Side-chain swaps in a minibinder against a DUF4359 domain-containing protein

The target was a DUF4359 domain-containing protein from Rhodobacterales.

Target sequence: MRYILLLVAAALLYASNPTIRDFNFFLKSEVVERLQSQDDTVSLLATEIFATAALDATYRKNYLLFSMYTVDTAGLRLFAPDLPVKVSILGVAGNFILLDKIEL

Starting binder sequence: MSKKSKEKAVKLLLEIADILDEQTPEIIEEIKKNPDNEEEKEELEILLKLSIITTLIIEILAENIANQ

Here is the predicted structure of the unmutated complex.
Amino acid sequence: MRYILLLVAAALLYASNPTIRDFNFFLKSEVVERLQSQDDTVSLLATEIFATAALDATYRKNYLLFSMYTVDTAGLRLFAPDLPVKVSILGVAGNFILLDKIEL
Amino acid sequence: MSKKSKEKAVKLLLEIADILDEQTPEIIEEIKKNPDNEEEKEELEILLKLSIITTLIIEILAENIANQ
Repeated sequence: MRYILLLVAAALLYASNPTIRDFNFFLKSEVVERLQSQDDTVSLLATEIFATAALDATYRKNYLLFSMYTVDTAGLRLFAPDLPVKVSILGVAGNFILLDKIEL
Repeated sequence: MSKKSKEKAVKLLLEIADILDEQTPEIIEEIKKNPDNEEEKEELEILLKLSIITTLIIEILAENIANQ
């Protein structure tokens, strides 16, 4: 079948399309990595608070083979004023790829 | 992932993308040949969209791994 590679590739992308739960783990990992200049319990608590707030402000759009995650940083900018208005992340094949930041 | 594993993964993904990219014009030609069967036309249009999107995603993944 001449299209079998296409169908197999698409099925693998569909099966590996990240969820909102996968994105939550990604967020926590990224926040920990950014804050890890200090190794105390406060950094871990700050990580959980910030990641939870970011997740609550995230909209996931499912495109079947991949997903887009848009984080509205309005609330987060009270604590991290340098964040762009929106952060867009592509979720595909179990990976998360940070796209260009969007400013108004 | 090791440097050698990244290079192997990137090479494999780009080879897959090349094969899929060659299939896209074949699907277009099949669409051009067949106007009359609506079910077949719909299936070919889905295959075309799938081919374009899957190829693009594989290329994006390969680029992302190569830049890690």

Every structure and every effect on binding described here was computed, and none was measured.

The first candidate combined Q23Y, E26S and L61V, and its predicted strength of binding shrank sharply relative to the starting design. In the binder's first helix, Gln23 had formed a hydrogen bond with the backbone of target Arg2, while Glu26 only grazed target Arg2 and Tyr3. In the second helix, Leu61 had rested against target Val92 and Ala93. The variant could not be placed reliably on the target, so its own contacts were unknown. A bulky ring at position 23 or a shorter side chain at 61 might have spoiled the fit, but the swaps could not be judged separately.

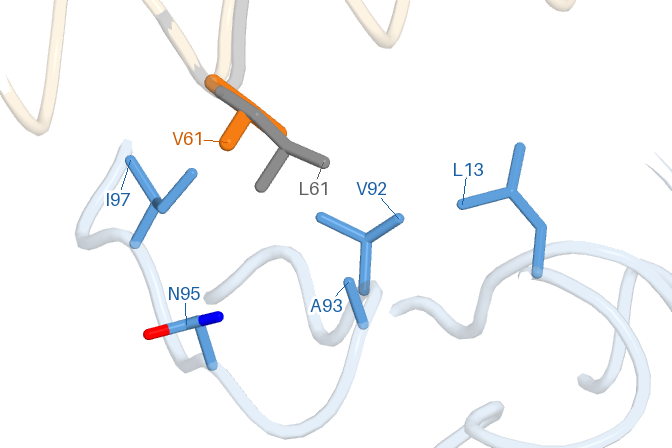
L61V near target Val92, Ala93 and Asn95, with the variant laid onto the earlier design's pose, the old side chain in gray, the new one in orange and the target's residues in blue. Here and below, any dashes link polar atoms that lie close in one sampled model; only those that persist from model to model count as bonds in the text.

For the binder in complex with the target, the combination of I27M, L50I and T54M was predicted to be a strongly affinity-reducing change. Binder Ile27 had lain against target Tyr3, Leu50 against target Leu6 and Ala10, and Thr54 against target Leu6 and Ala9. No dependable arrangement emerged for the new complex. All the incoming residues were hydrophobic, which suggested that this nonpolar stretch of target helix was sensitive to shape as well as to chemistry.

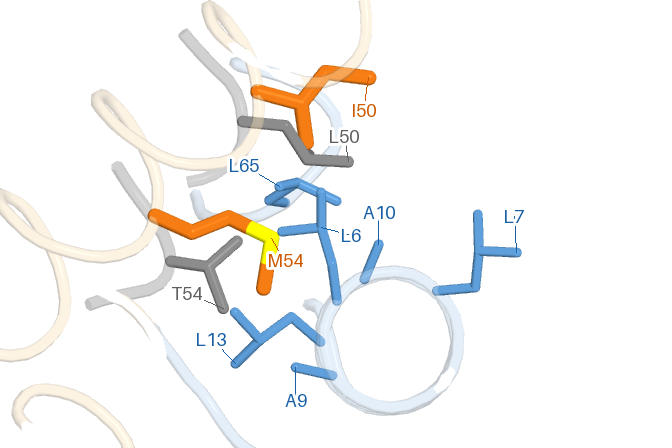
T54M and L50I beside target Leu6, Ala9, Ala10 and Leu13.

The computed outcome of L50F with T54I for engagement of the target was a large loss. Binder Leu50 and Thr54, a helical turn apart, had shared target Leu6 and reached target Ala10 and Ala9, respectively. Both swaps added bulk, and the binder's position became uncertain. Crowding against the target helix was a plausible cause, although either swap might have been responsible.

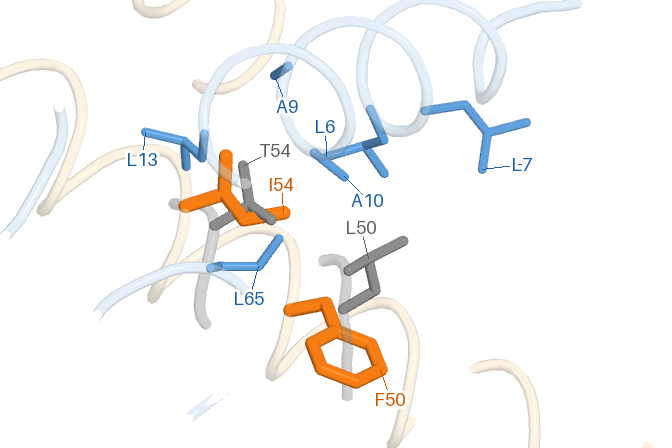
T54I and L50F with target Leu6, Ala9, Ala10 and Leu13.

Given Q23E alone, the next candidate was expected to fall far short of the best design so far, still the starting sequence, in binding the target. Glutamate resembles glutamine in size but is negatively charged and lacks the amide that can donate a hydrogen bond. The link from binder Gln23 to the backbone of target Arg2 may therefore have been lost, with nothing replacing it in this sequence context. The modelled complex was too uncertain to confirm that.

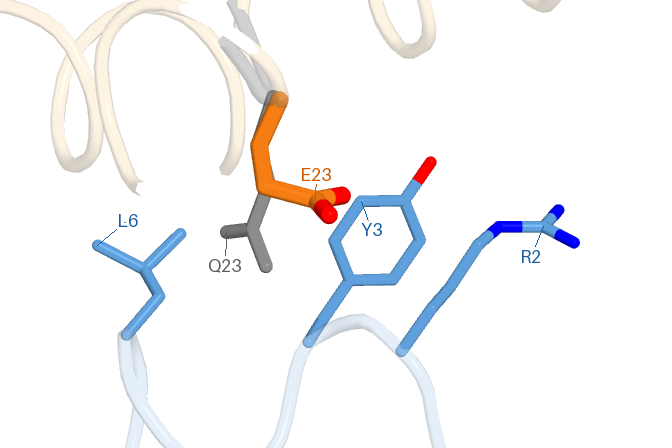
Q23E near target Arg2, Tyr3 and Leu6, with the variant laid onto the earlier design's pose.

For the E30D variant, the predicted strength of binding grew. Glu30, in the binder's first helix, had made a salt bridge with target Arg2 and a hydrogen bond with target Tyr3, and Asp30 kept both. Elsewhere, binder Ile57 lost touch with target Val92. The contacts thus offered no direct explanation for the gain, though a shorter, less flexible side chain may have held the same interactions more economically. E30D was carried forward.

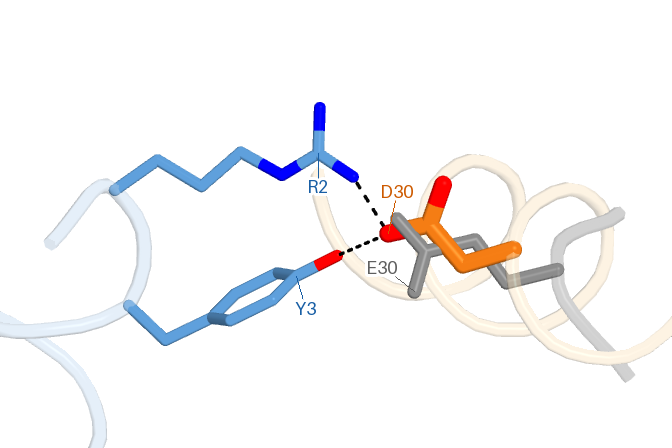
E30D with target Arg2 and Tyr3.

The candidate carrying D18A, E43A and S51A was modelled as a strongly affinity-reducing change from the Asp30 design. Binder Asp18 and Glu43 had made no lasting contact with the target, whereas Ser51 in the second helix had touched target Leu6. The variant found no convincing place on the target. Loss of the serine hydroxyl was the only change directly at the interface, but removing two negative charges could also have affected the binder.

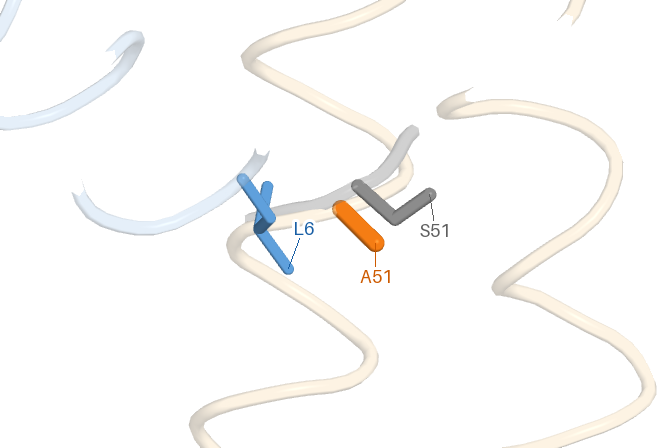
S51A beside target Leu6.

The predicted outcome of Q23E together with I27M for engagement of the target was a severe loss. In the best design so far, binder Gln23 and Ile27 both leaned on target Tyr3, and Gln23 retained its hydrogen bond to the backbone of target Arg2. The swaps put a charge and a more flexible side chain next to the tyrosine ring, and no trustworthy complex resulted. Glu23 had now fared poorly alongside either acidic residue at position 30, so the effect of Met27 remained unclear.

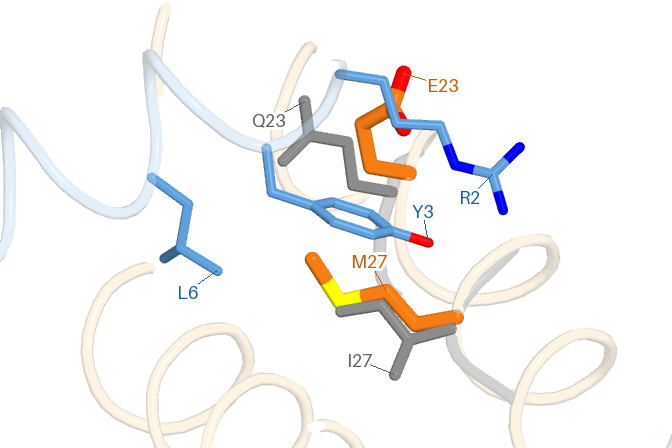
Q23E and I27M near target Arg2, Tyr3 and Leu6, with the variant superposed on the earlier design's pose.

Given L47A and S51T, the variant was expected to bind far less well than the best design so far. Leu47, in the binder's second helix, had covered part of target Tyr3, and Ser51 had sat against target Leu6. Alanine would withdraw most of that hydrophobic cover, while threonine would add a branch where a small residue had fitted. Either might have explained why the binder no longer settled into a clear position.

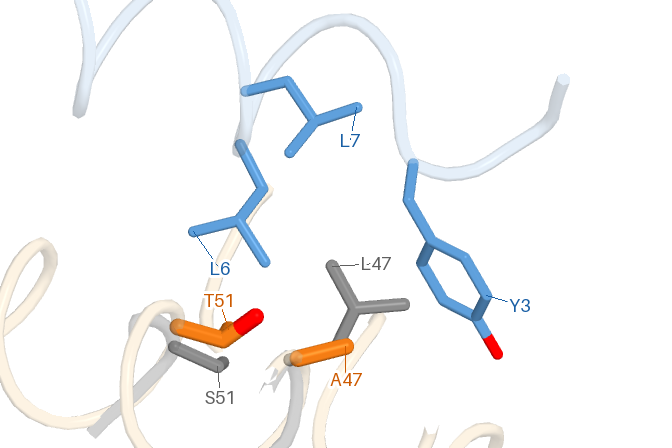
L47A and S51T near target Tyr3, Leu6 and Leu7, with the variant laid onto the earlier design's pose.

For the variant with L20Q, E26R and D30R, the computed strength of binding shrank markedly. Binder Leu20 had nestled against target Leu5 and Leu6, Glu26 had brushed target Arg2 and Tyr3, and Asp30 had made the salt bridge and hydrogen bond to that same pair. The new complex could not be modelled with confidence. Placing arginines near target Arg2 probably turned attraction into repulsion, and a polar glutamine was unlikely to suit the target leucines, but these effects were not isolated.

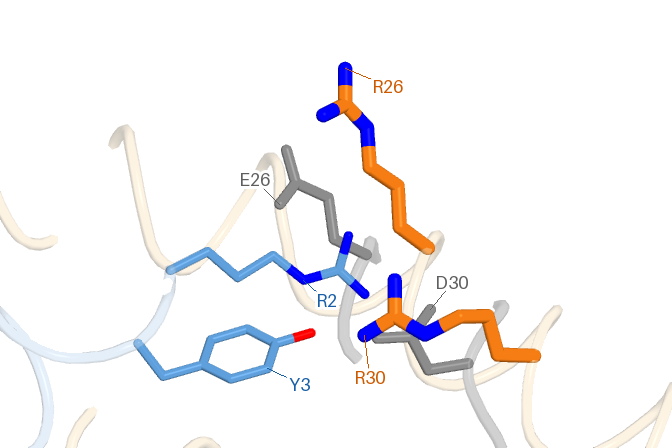
D30R and E26R near target Arg2 and Tyr3, with the variant superposed on the earlier design's pose.

For the binder in complex with the target, the combination of I19G, Q23E and P35E was predicted to be an affinity-enhancing change. Binder Ile19 had pressed against target Leu5, which Gly19 scarcely reached. Glu23 stayed against target Tyr3 but exchanged the glutamine's hydrogen bond to the backbone of target Arg2 for bonds to the backbone of target Leu5 and Leu6. Position 35, in a binder loop, had no persistent target contact before or after. Binder Ile57 regained target Val92, while binder Lys33 came close to the like charge of target Arg2.

A carboxylate is well suited to the exposed backbone NH groups at the beginning of a helix, which was where Glu23 now lay. Since Q23E had fared badly in both candidates that retained Ile19, removing that side chain may have allowed the glutamate to get there. This remained an inference, as P35E came at the same time. All three swaps were carried forward.

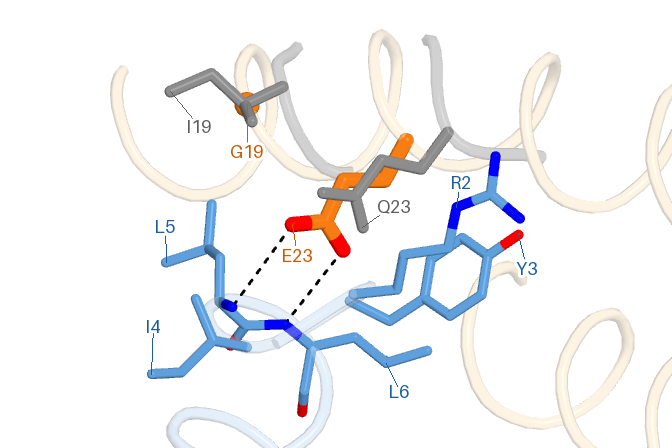
Q23E and I19G with target Arg2, Tyr3, Ile4, Leu5 and Leu6.

The modelled outcome of E63V for engagement of the target was essentially no change. Position 63 lay in the binder's second helix, and neither glutamate nor valine there made a sustained contact with the target. The added hydrophobic surface apparently had nothing to meet, and the swap was not retained.

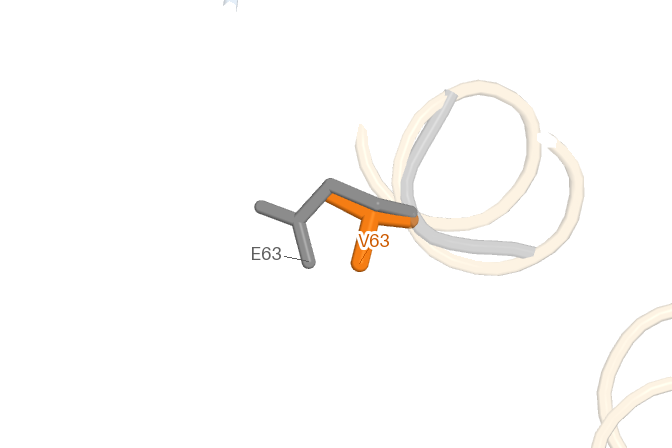
E63V, with no target residue near enough to be drawn.

Given E40K, the variant was expected to roughly equal the best design so far in binding the target. Neither Glu40 nor Lys40, in the binder's second helix, engaged the target consistently. A charge reversal seemed to be tolerated away from the interface, but it offered no advantage and Glu40 was kept.

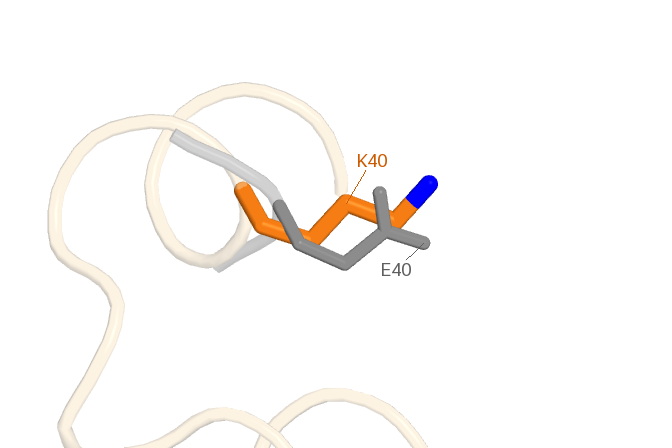
E40K, with no target residue close enough to appear.

For the variant with L20A and L61K, the predicted strength of binding fell steeply. Binder Leu20 had contacted target Leu5 and Leu6, and Leu61 had lain across target Val92, Ala93 and Asn95. The candidate yielded no credible bound structure. Truncating one leucine and replacing the other with a charged residue probably weakened hydrophobic packing on both binder helices, although the share of each was unknown.

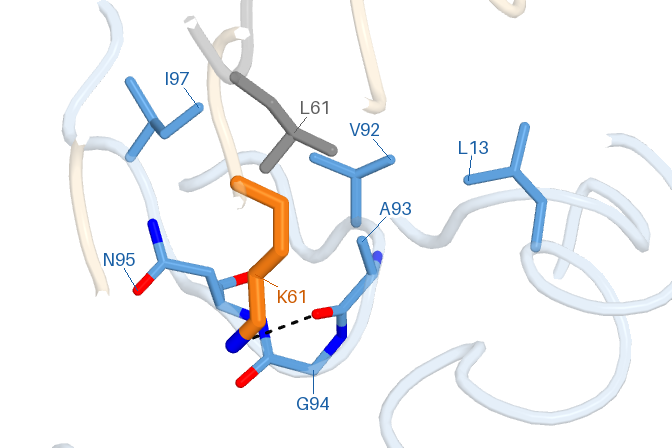
L61K among target Leu13, Val92, Ala93, Gly94, Asn95 and Ile97.

The pairing of T54V with I57L was computed to be an affinity-enhancing change for the complex. In the best design so far, binder Thr54 had touched only target Leu6, whereas Val54 also reached target Ala10 and Leu13. Leu57 met the same target residues as Ile57, namely Leu13, Phe66 and Val92. Valine has nearly the shape of threonine, with a methyl in place of the hydroxyl, so it plausibly matched the nonpolar surface without the extra bulk of the methionine and isoleucine tried earlier. The new contacts pointed to position 54, but a better fit from Leu57 could not be excluded. Both swaps were carried forward.

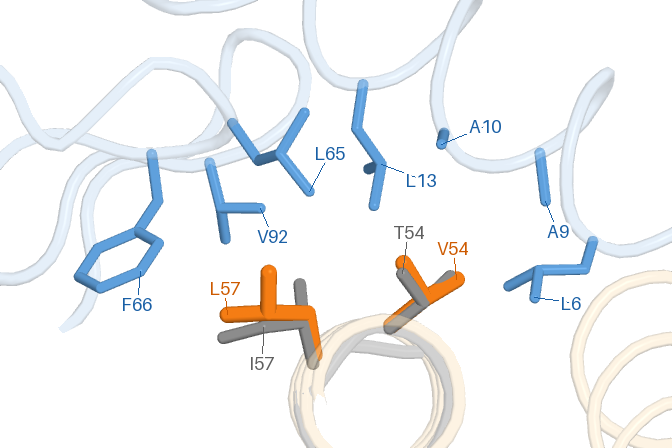
T54V and I57L with target Leu6, Ala10, Leu13, Phe66 and Val92.

The predicted outcome of M1S, E26D and E38D for engagement of the target was a loss. Binder positions 1 and 38 had no stable target contact in either form. Binder Glu26 had by then acquired a hydrogen bond from its backbone to target Tyr3, but Asp26 only skimmed target Arg2 and Tyr3. Binder Ile60 also parted from target Leu90. Because a backbone bond does not involve the side chain directly, its disappearance suggested a small shift of the binder, which could not be assigned to any one swap.

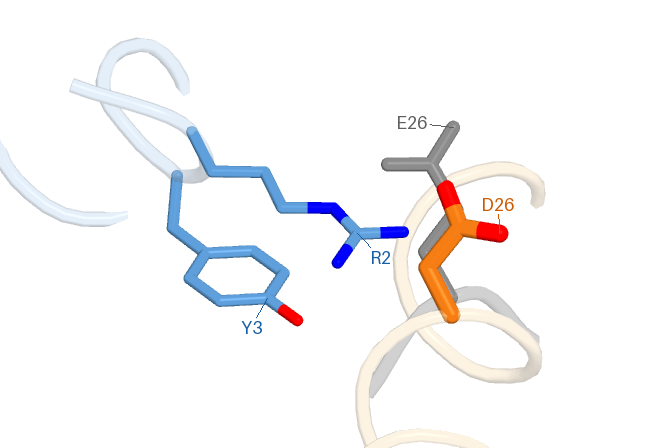
E26D beside target Arg2 and Tyr3.

Given E23L, E26Q and L57V, the variant was expected to fall well short of the best design so far in binding the target. Binder Leu23 still lay against target Tyr3 but could not reproduce the hydrogen bond from Glu23 to the backbone of target Leu6. Gln26 lost the backbone bond to target Tyr3 and only grazed that residue and target Arg2. The smaller Val57 kept contact with target Leu13, Phe66 and Val92. Elsewhere, binder Leu47, Ile60 and Leu61 drew away from target Leu6, Leu90 and Asn95, respectively. Loss of the polar anchoring, a looser fit at 57, or both may have unsettled the wider interface.

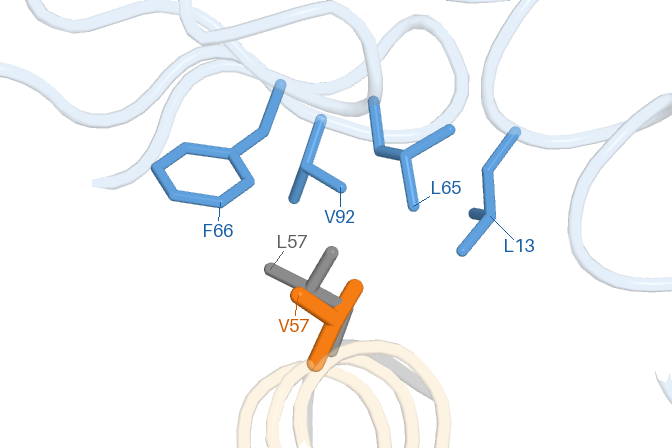
L57V with target Leu13, Leu65, Phe66 and Val92.

The best design overall carried I19G, Q23E, E30D, P35E, T54V and I57L. It was predicted to bind far better than the starting design, and its interface was modelled with confidence.

Final binder sequence: MSKKSKEKAVKLLLEIADGLDEETPEIIEDIKKNEDNEEEKEELEILLKLSIIVTLLIEILAENIANQ

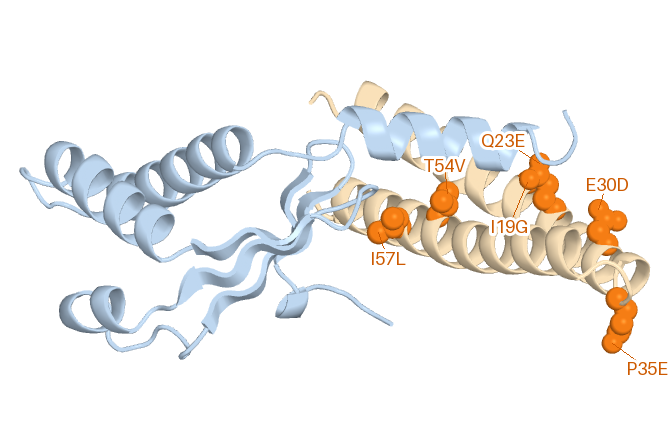
The whole final complex, with the target in pale blue, the binder in pale orange and the side chains that differ from the start as orange spheres.

Taken together, the predictions favored a binder that met the target's N-terminal end with acidic residues. Binder Asp30 paired with target Arg2 and hydrogen-bonded to target Tyr3, Glu26 reached that tyrosine through its backbone, and Glu23 bonded to the backbone of target Leu6. Glu23 was favored only in the company of Gly19 and Glu35. The remaining interface called mainly for closely fitted aliphatic side chains: binder Ile27 and Leu47 around target Tyr3, and Leu20, Leu50 and Val54, with a small Ser51, along the target helix from Leu5 to Leu13. Binder Leu57 joined target Leu13 to Phe66 and Val92, while Ile60, Leu61 and Asn64 covered the target surface formed by Leu90, Val92, Ala93, Asn95, Ile97 and Ile102.

The predictions disfavored candidates that brought positive charge toward target Arg2, added bulk at binder positions 50 and 54, or shortened or made polar the leucines at 20, 47 and 61, although each of these warnings came from combined swaps. The swaps at binder positions 40 and 63, which did not engage the target, made little predicted difference.